Student: The site centres on a helical glutamine in the target, whose backbone and side chain both accept or donate hydrogen bonds to a nanobody. The target is an Asp23/Gls24 family envelope stress response protein from Coriobacteriia, possibly just one domain.

Target sequence: MSESEMTEGMILGPGVVETIISMAASEVEGVASVGSFAASGLRNMIAAKPTTQGIAIQPGEGDNMAVDIHIEAYSGFPLPQLAAKLRTAIADAVALQVGRNVTAVDVYIDGIQFAS

Starting nanobody: QVQLVESGGGVVQPGRSLRLSCAASGSTSSILIMGWYRQAPGKQRELVASILIGIDLINYADSVKGRFTISRDNSKNTMYLQMNSLKPEDTAVYYCYAYPKITADSPPGGGNTYWGQGTQVTVSS

Folding the sequences together gives this model.
Amino acid sequence: MSESEMTEGMILGPGVVETIISMAASEVEGVASVGSFAASGLRNMIAAKPTTQGIAIQPGEGDNMAVDIHIEAYSGFPLPQLAAKLRTAIADAVALQVGRNVTAVDVYIDGIQFAS
Amino acid sequence: QVQLVESGGGVVQPGRSLRLSCAASGSTSSILIMGWYRQAPGKQRELVASILIGIDLINYADSVKGRFTISRDNSKNTMYLQMNSLKPEDTAVYYCYAYPKITADSPPGGGNTYWGQGTQVTVSS
Repeated sequence: MSESEMTEGMILGPGVVETIISMAASEVEGVASVGSFAASGLRNMIAAKPTTQGIAIQPGEGDNMAVDIHIEAYSGFPLPQLAAKLRTAIADAVALQVGRNVTAVDVYIDGIQFAS
Repeated sequence: QVQLVESGGGVVQPGRSLRLSCAASGSTSSILIMGWYRQAPGKQRELVASILIGIDLINYADSVKGRFTISRDNSKNTMYLQMNSLKPEDTAVYYCYAYPKITADSPPGGGNTYWGQGTQVTVSS
């Protein structure tokens, strides 16, 4: 069963929470892409909103959840600070958009890109 | 910096409608999420409606679904909340908020959510 049924009192389609997370993460300065598939060279061919690839949601007690996210970062951004900002952005977006509490975000930096 | 100004609150009878406005000014291109919270007397602030800018992904609290509609006019940097079929339990101060994108210069400890001053909505006979 997809995460679409985790939001109490809300009916969300499959992958909506993952889409919120992907969009919030992609807007953090220093993040080149979200998901390993997006980094494989298909980034320029994807015209739709960000996919749920590279994001896993682990439900917790009540409104709690944990997030695993895979990204590629641009060179020149200190990675520990980037990861901290990603954790903040994801937690805030989930709270502000769907009212859920993110208790942990594990950030996997799968590669580094040079800014063009 | 983002400044938010709400308007449109008032006193109405049950079953009537109100439209709230939230005019945003300042660094509005940096906004990632906008929406509405409300706080009734003696209660905690609760999410009413929100929109993820860019893809226009909209969520509503269950208590307002089908009655409230959030929308935006990008040319005026204004967000609206159309509130139909108002009930006494909708009585609250309504706050608009804006959450900006995280930049390299942002503090590590969290995003800066901007809040409006609030506008009172009272539904009573």

Tutor: That is the target's Gln97, numbering sequentially along each chain rather than by an antibody scheme. The binder's CDR2 surrounds it, while CDR3 reaches from Leu96 to Lys85 and Glu29. Every structure and binding outcome here is computed, not measured. Each mutant is built on the incumbent, the best design so far, and compared with it.

Student: In the binder's CDR2, Leu52 touches the target's Met23, and its backbone bonds to Gln97. What does Leu52Phe do?

Tutor: Predicted binding is essentially unchanged, so the incumbent stays. The ring keeps those contacts and reaches Ala24, which the binder's Leu32 loses, so the gain may be merely a trade.

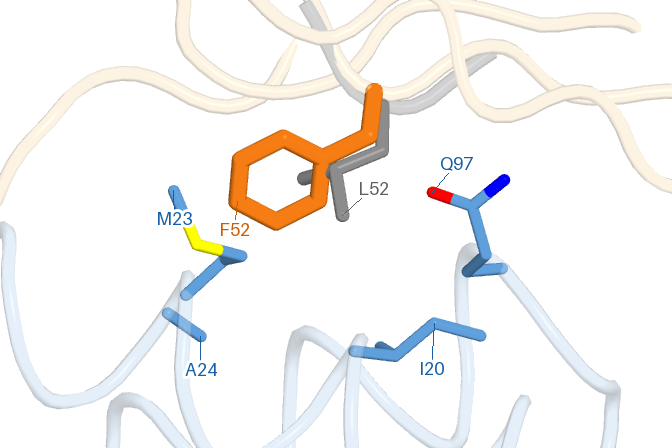
Leu52Phe beside the target's Ile20, Met23, Ala24 and Gln97, with the old side chain gray, the new one orange and target residues blue. The close-ups each come from a single predicted structure, whose polar contacts are dashed; only those that persist from model to model count as bonds in the text.

Student: In CDR3, Tyr97 lies against the target's Leu96 and bonds to its backbone, while Asp105 grazes Lys85. What about Tyr97Asp + Asp105Asn?

Tutor: Predicted binding is far weaker, with no reliable placement of the binder. Aspartate probably cannot cover the leucine or reach its backbone, although the edits' effects cannot be separated.

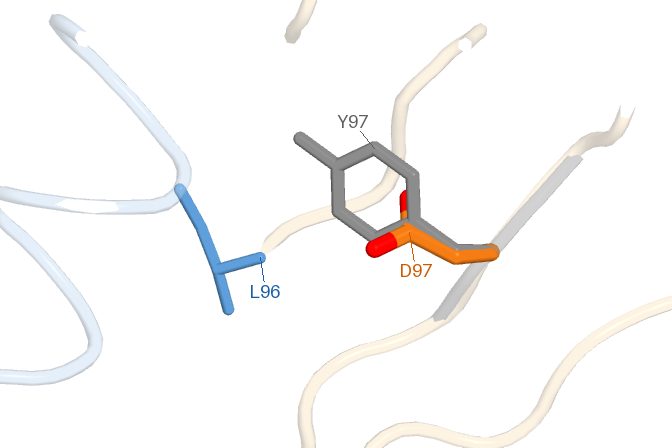
Tyr97Asp overlaid on the incumbent's pose, beside the target's Leu96.

Student: The binder's Ser50, in CDR2, bonds to both the backbone and side chain of the target's Gln97. And Ser50Glu?

Tutor: It makes predicted binding much weaker and leaves the docking uncertain. A long, charged side chain probably crowds a spot that suits a small hydroxyl.

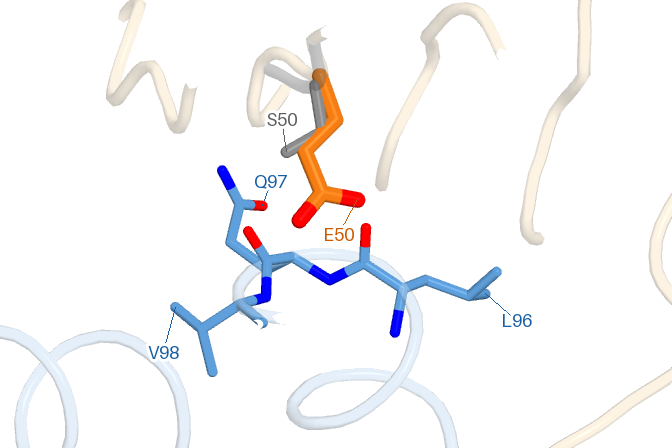
Ser50Glu overlaid on the incumbent's pose, near the target's Leu96, Gln97 and Val98.

Student: Tyr97Ser + Ile102Ser changes the tyrosine on the target's Leu96 and a CDR3 isoleucine touching Val28, Lys85 and Ala89, its backbone paired with Glu29. What happens?

Tutor: Predicted binding falls steeply, and no dependable complex emerges. Both serines remove hydrophobic bulk, so either or both could be responsible.

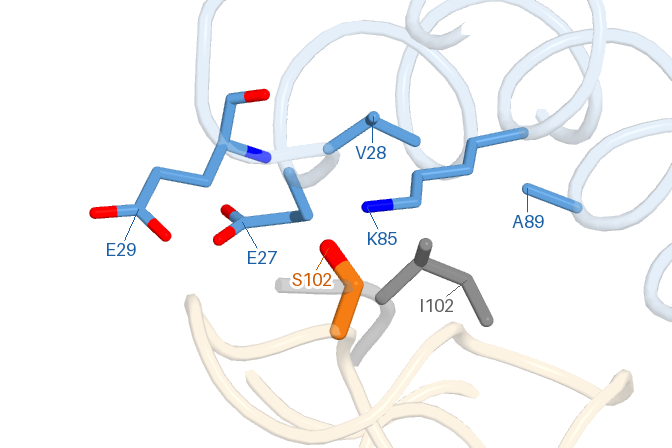
Ile102Ser overlaid on the incumbent's pose, near the target's Val28, Glu29, Lys85 and Ala89.

Student: Further along CDR3, Ala104 touches the target's Phe77 and makes backbone hydrogen bonds with Glu29 and Lys85. How does Ala104Pro fare?

Tutor: The predicted binding is far weaker, without a trustworthy pose. Proline lacks an amide hydrogen and restricts the backbone, which likely disrupts those bonds.

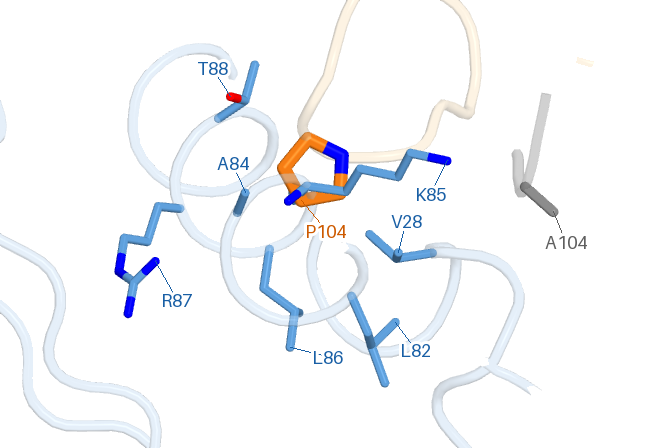
Ala104Pro overlaid on the incumbent's pose, near the target's Val28, Lys85 and Thr88.

Student: Ile55 in CDR2 touches the target's Met23. Tyr99 in CDR3 rests on Asp92 and Leu96 and hydrogen bonds to the aspartate. What about Ile55Met + Tyr99Leu?

Tutor: Much weaker predicted binding, and an unresolved arrangement. Leucine cannot make the bond to Asp92, a plausible cause, but the methionine may contribute.

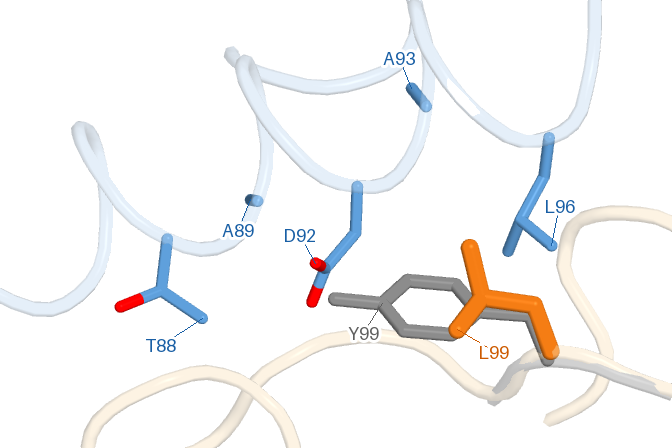
Tyr99Leu overlaid on the incumbent's pose, near the target's Asp92, Ala93 and Leu96.

Student: And Tyr99Phe alone, at that same contact with Asp92 and Leu96?

Tutor: Predicted binding is again far weaker, and the binder's position is unsure. Only the hydroxyl is removed, which suggests that its bond to the target's carboxylate matters greatly.

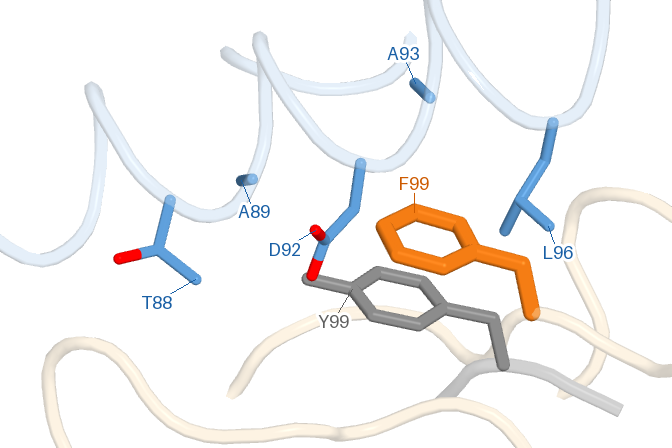
Tyr99Phe near the target's Ala89, Asp92 and Leu96.

Student: The backbone of CDR3's Ser106 bonds to the target's Lys85. What does Ser106Pro give?

Tutor: Weaker predicted binding, with no convincing pose to inspect. Proline may bend the loop away from the shape that meets the lysine.

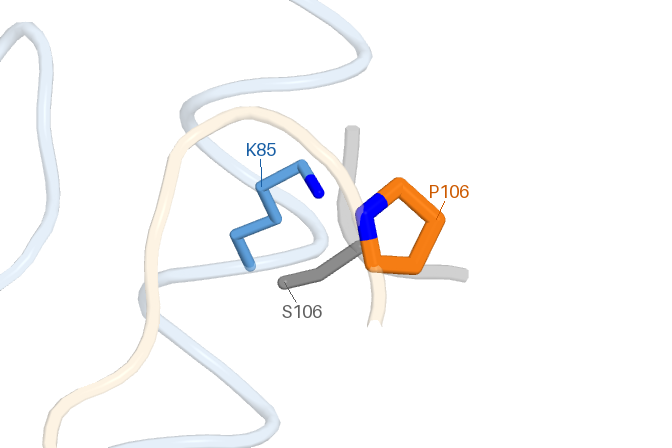
Ser106Pro beside the target's Lys85.

Student: Nearby, the binder's Pro108 makes a backbone bond to the target's Thr88. How about Pro108Tyr?

Tutor: Predicted binding is stronger, and this mutant becomes the incumbent. The Thr88 bond goes, but the ring lies against Gln81 and Lys85, probably covering their aliphatic stretches. Elsewhere, framework Tyr37 gains a bond to the target's Ala95 backbone, and Ile102 loses touch with Ala89.

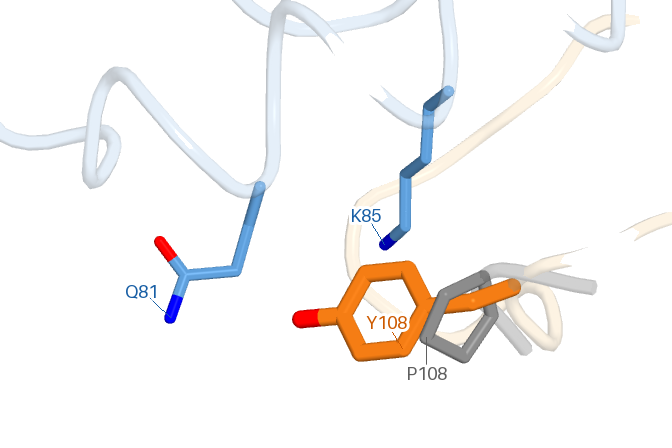
Pro108Tyr beside the target's Gln81 and Lys85.

Student: Back at Ser50, the binder's hydrogen-bonding partner for Gln97, what does Ser50Arg do?

Tutor: Predicted binding becomes far weaker, and the model cannot settle on a complex. Since both charges fare badly here, size or charge burial is a likelier problem than the sign.

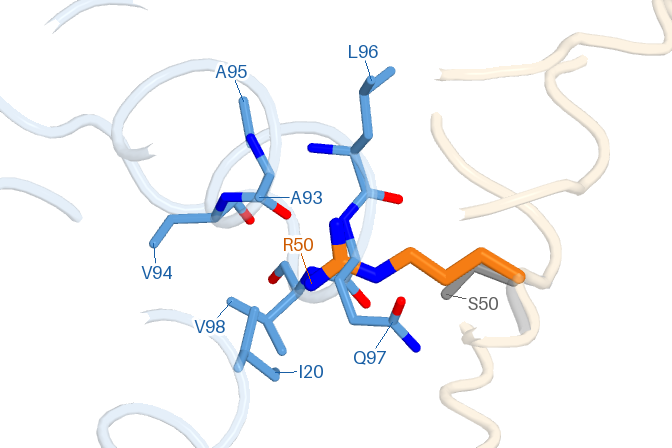
Ser50Arg overlaid on the incumbent's pose, near the target's Ile20, Leu96, Gln97 and Val98.

Student: The binder's Leu52 now touches Ile20 as well as Met23, and keeps its backbone bond to Gln97. What about Leu52Ile?

Tutor: That small edit leaves predicted binding much weaker and the pose unreliable. Phenylalanine was tolerated earlier, so bulk seems an unlikely cause. Isoleucine's branch beside the backbone may disturb the approach to Gln97.

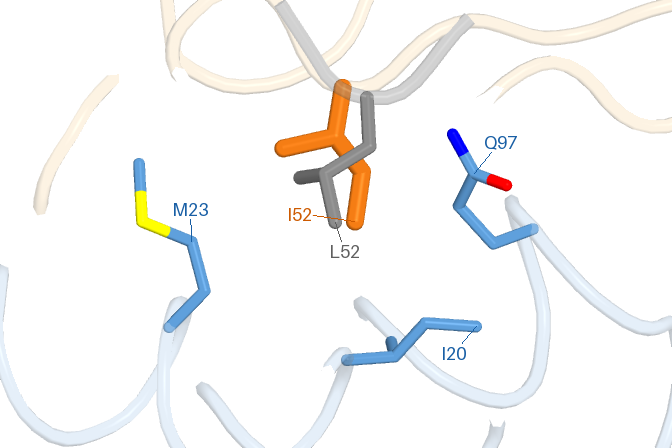
Leu52Ile beside the target's Ile20, Met23 and Gln97.

Student: And Tyr99Asn, replacing the ring that covers the target's Leu96 and bonds to Asp92?

Tutor: Far weaker predicted binding, with no credible docking. Asparagine can donate hydrogen bonds but is probably too short. With phenylalanine's result, this suggests a need for both reach and a donor.

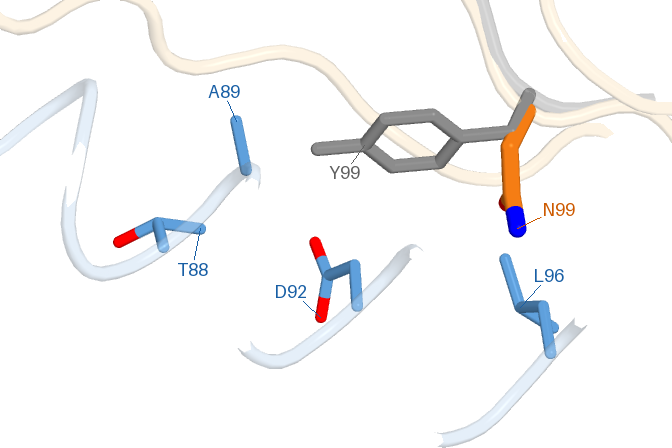
Tyr99Asn overlaid on the incumbent's pose, near the target's Asp92 and Leu96.

Student: In CDR2, Asn59 bonds to the backbone of the target's Gln97. How does Asn59Tyr compare?

Tutor: It strengthens predicted binding and joins Tyr108 in the incumbent. That hydrogen bond disappears, as does the one from the binder's Tyr37 to Ala95, but the ring settles against Gln97 and Val98. Covering this partly hydrophobic surface apparently outweighs those losses.

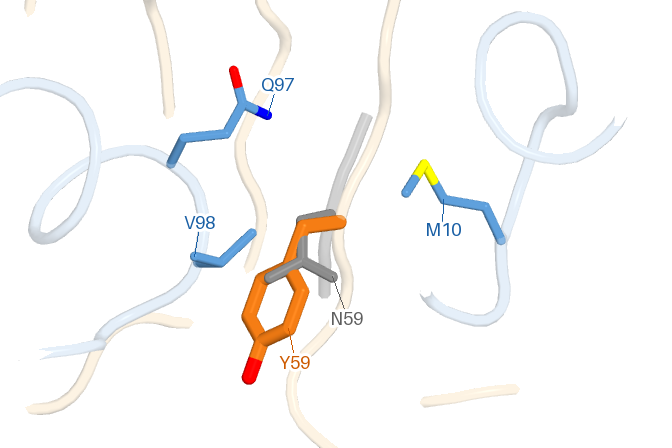
Asn59Tyr beside the target's Met10, Gln97 and Val98.

Student: Leu52Ile + Leu57Trp alters CDR2 leucines that both touch the target's Ile20 and bond to Gln97 through their backbones. What follows?

Tutor: Predicted binding is far weaker, and the placement is doubtful. Leu52Ile already did that alone, so we learn little about tryptophan.

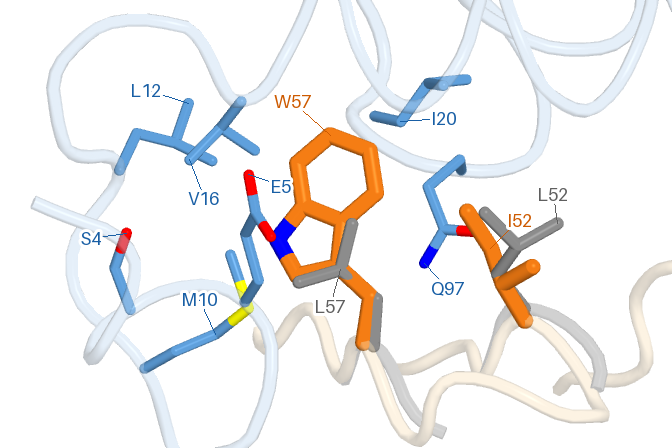
Leu57Trp and Leu52Ile overlaid on the incumbent's pose, near the target's Met10, Val16, Ile20 and Gln97.

Student: In CDR3, Ile102 touches the target's Val28 and Lys85 and pairs with Glu29's backbone, while Tyr108 rests on Gln81 and Lys85. What about Ile102Leu + Tyr108Ile?

Tutor: Stronger predicted binding, so both edits are carried forward. Leu102 keeps Glu29 and Lys85 and trades Val28 for Ala89. Ile108 touches Ala84 and Lys85, and the binder's Gly109 gains a backbone bond to Thr88. The loop may sit more snugly on the helix, but neither edit can be credited alone.

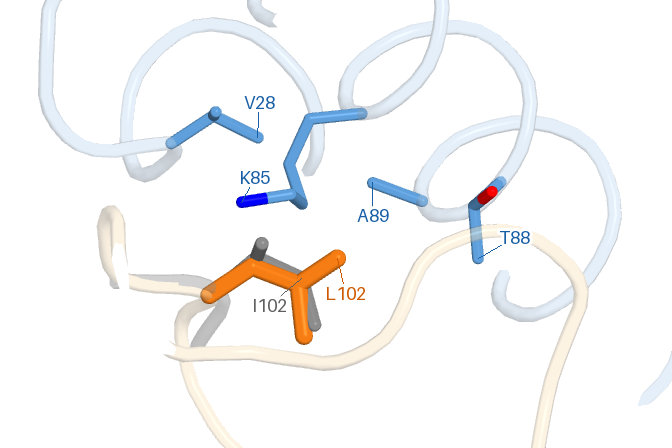
Ile102Leu beside the target's Val28, Lys85, Thr88 and Ala89.

Student: CDR3's Lys101 forms a salt bridge with the target's Glu27, and Ile108 lies on Ala84 and Lys85. What of Lys101Arg + Ile108Arg?

Tutor: Predicted binding drops sharply, with no well-defined complex. Arginine at 108 would put positive charge beside the target's Lys85, a plausible penalty, though the bulkier group at 101 could also interfere.

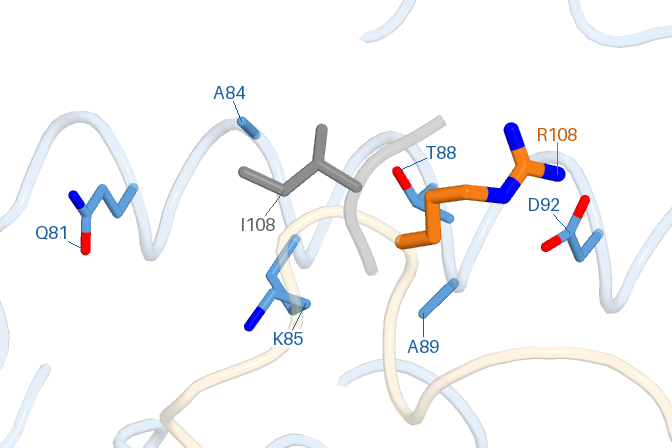
Ile108Arg overlaid on the incumbent's pose, near the target's Gln81, Ala84, Lys85 and Thr88.

Student: The binder's Tyr59 now touches Met10, Gln97 and Val98, and Leu102 meets Glu29, Lys85 and Ala89. How does Tyr59Met + Leu102Met do?

Tutor: Predicted binding is weaker, so the incumbent stands. Both methionines keep the old contacts, with Met59 adding Val16 and Met102 adding Val28 and Thr88. In the framework, Leu47 gains the target's Met10 and Tyr37 loses Leu96. These contacts do not clearly explain the decline, though methionine's flexibility might carry a cost.

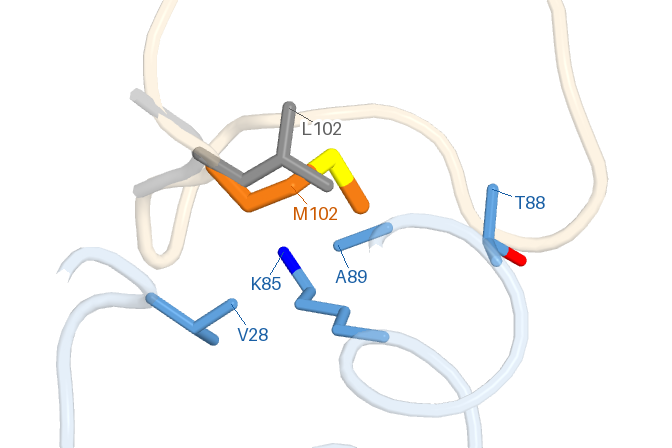
Leu102Met beside the target's Val28, Lys85, Thr88 and Ala89.

Student: Which design is best overall?

Tutor: The one carrying Asn59Tyr + Ile102Leu + Pro108Ile. Its predicted binding is far stronger than the starting nanobody's, and its interface is confidently modelled.

Final nanobody: QVQLVESGGGVVQPGRSLRLSCAASGSTSSILIMGWYRQAPGKQRELVASILIGIDLIYYADSVKGRFTISRDNSKNTMYLQMNSLKPEDTAVYYCYAYPKLTADSPIGGGNTYWGQGTQVTVSS

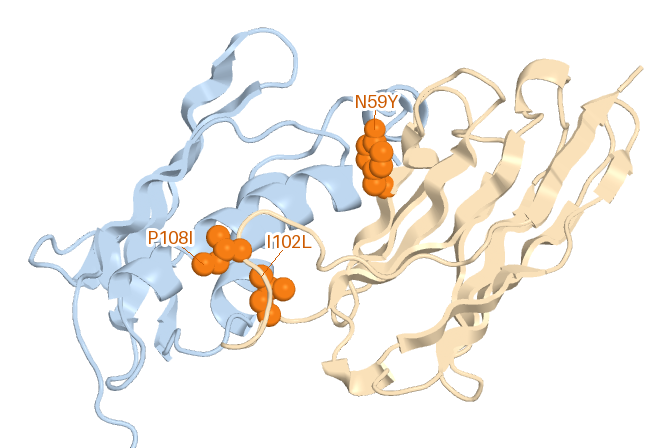
The final complex, with the target pale blue, the binder pale orange and side chains that differ from the start as orange spheres.

Student: So what does this target want from a binder?

Tutor: Around the target's Gln97, the predictions favor a small hydroxyl at binder position 50, leucine or phenylalanine at 52, and tyrosine at 59 reaching Val98. Over the target's Leu96 and Asp92, they favor tyrosine at 99, hydroxyl included, and probably at 97, which was only changed in pairs.

Along the target's Lys85 helix, they favor hydrophobic side chains at 102 and 108, best as leucine with isoleucine, and a CDR3 backbone free to bond with Glu29 and Lys85. Lys101 stays paired with the target's Glu27, though it was never varied alone.

They disfavor large charged residues at 50, isoleucine at 52 and proline at 104 or 106. Less certainly, they also disfavor small polar residues at 97 or 102, arginines at 101 and 108 together, and methionines at 59 and 102 together.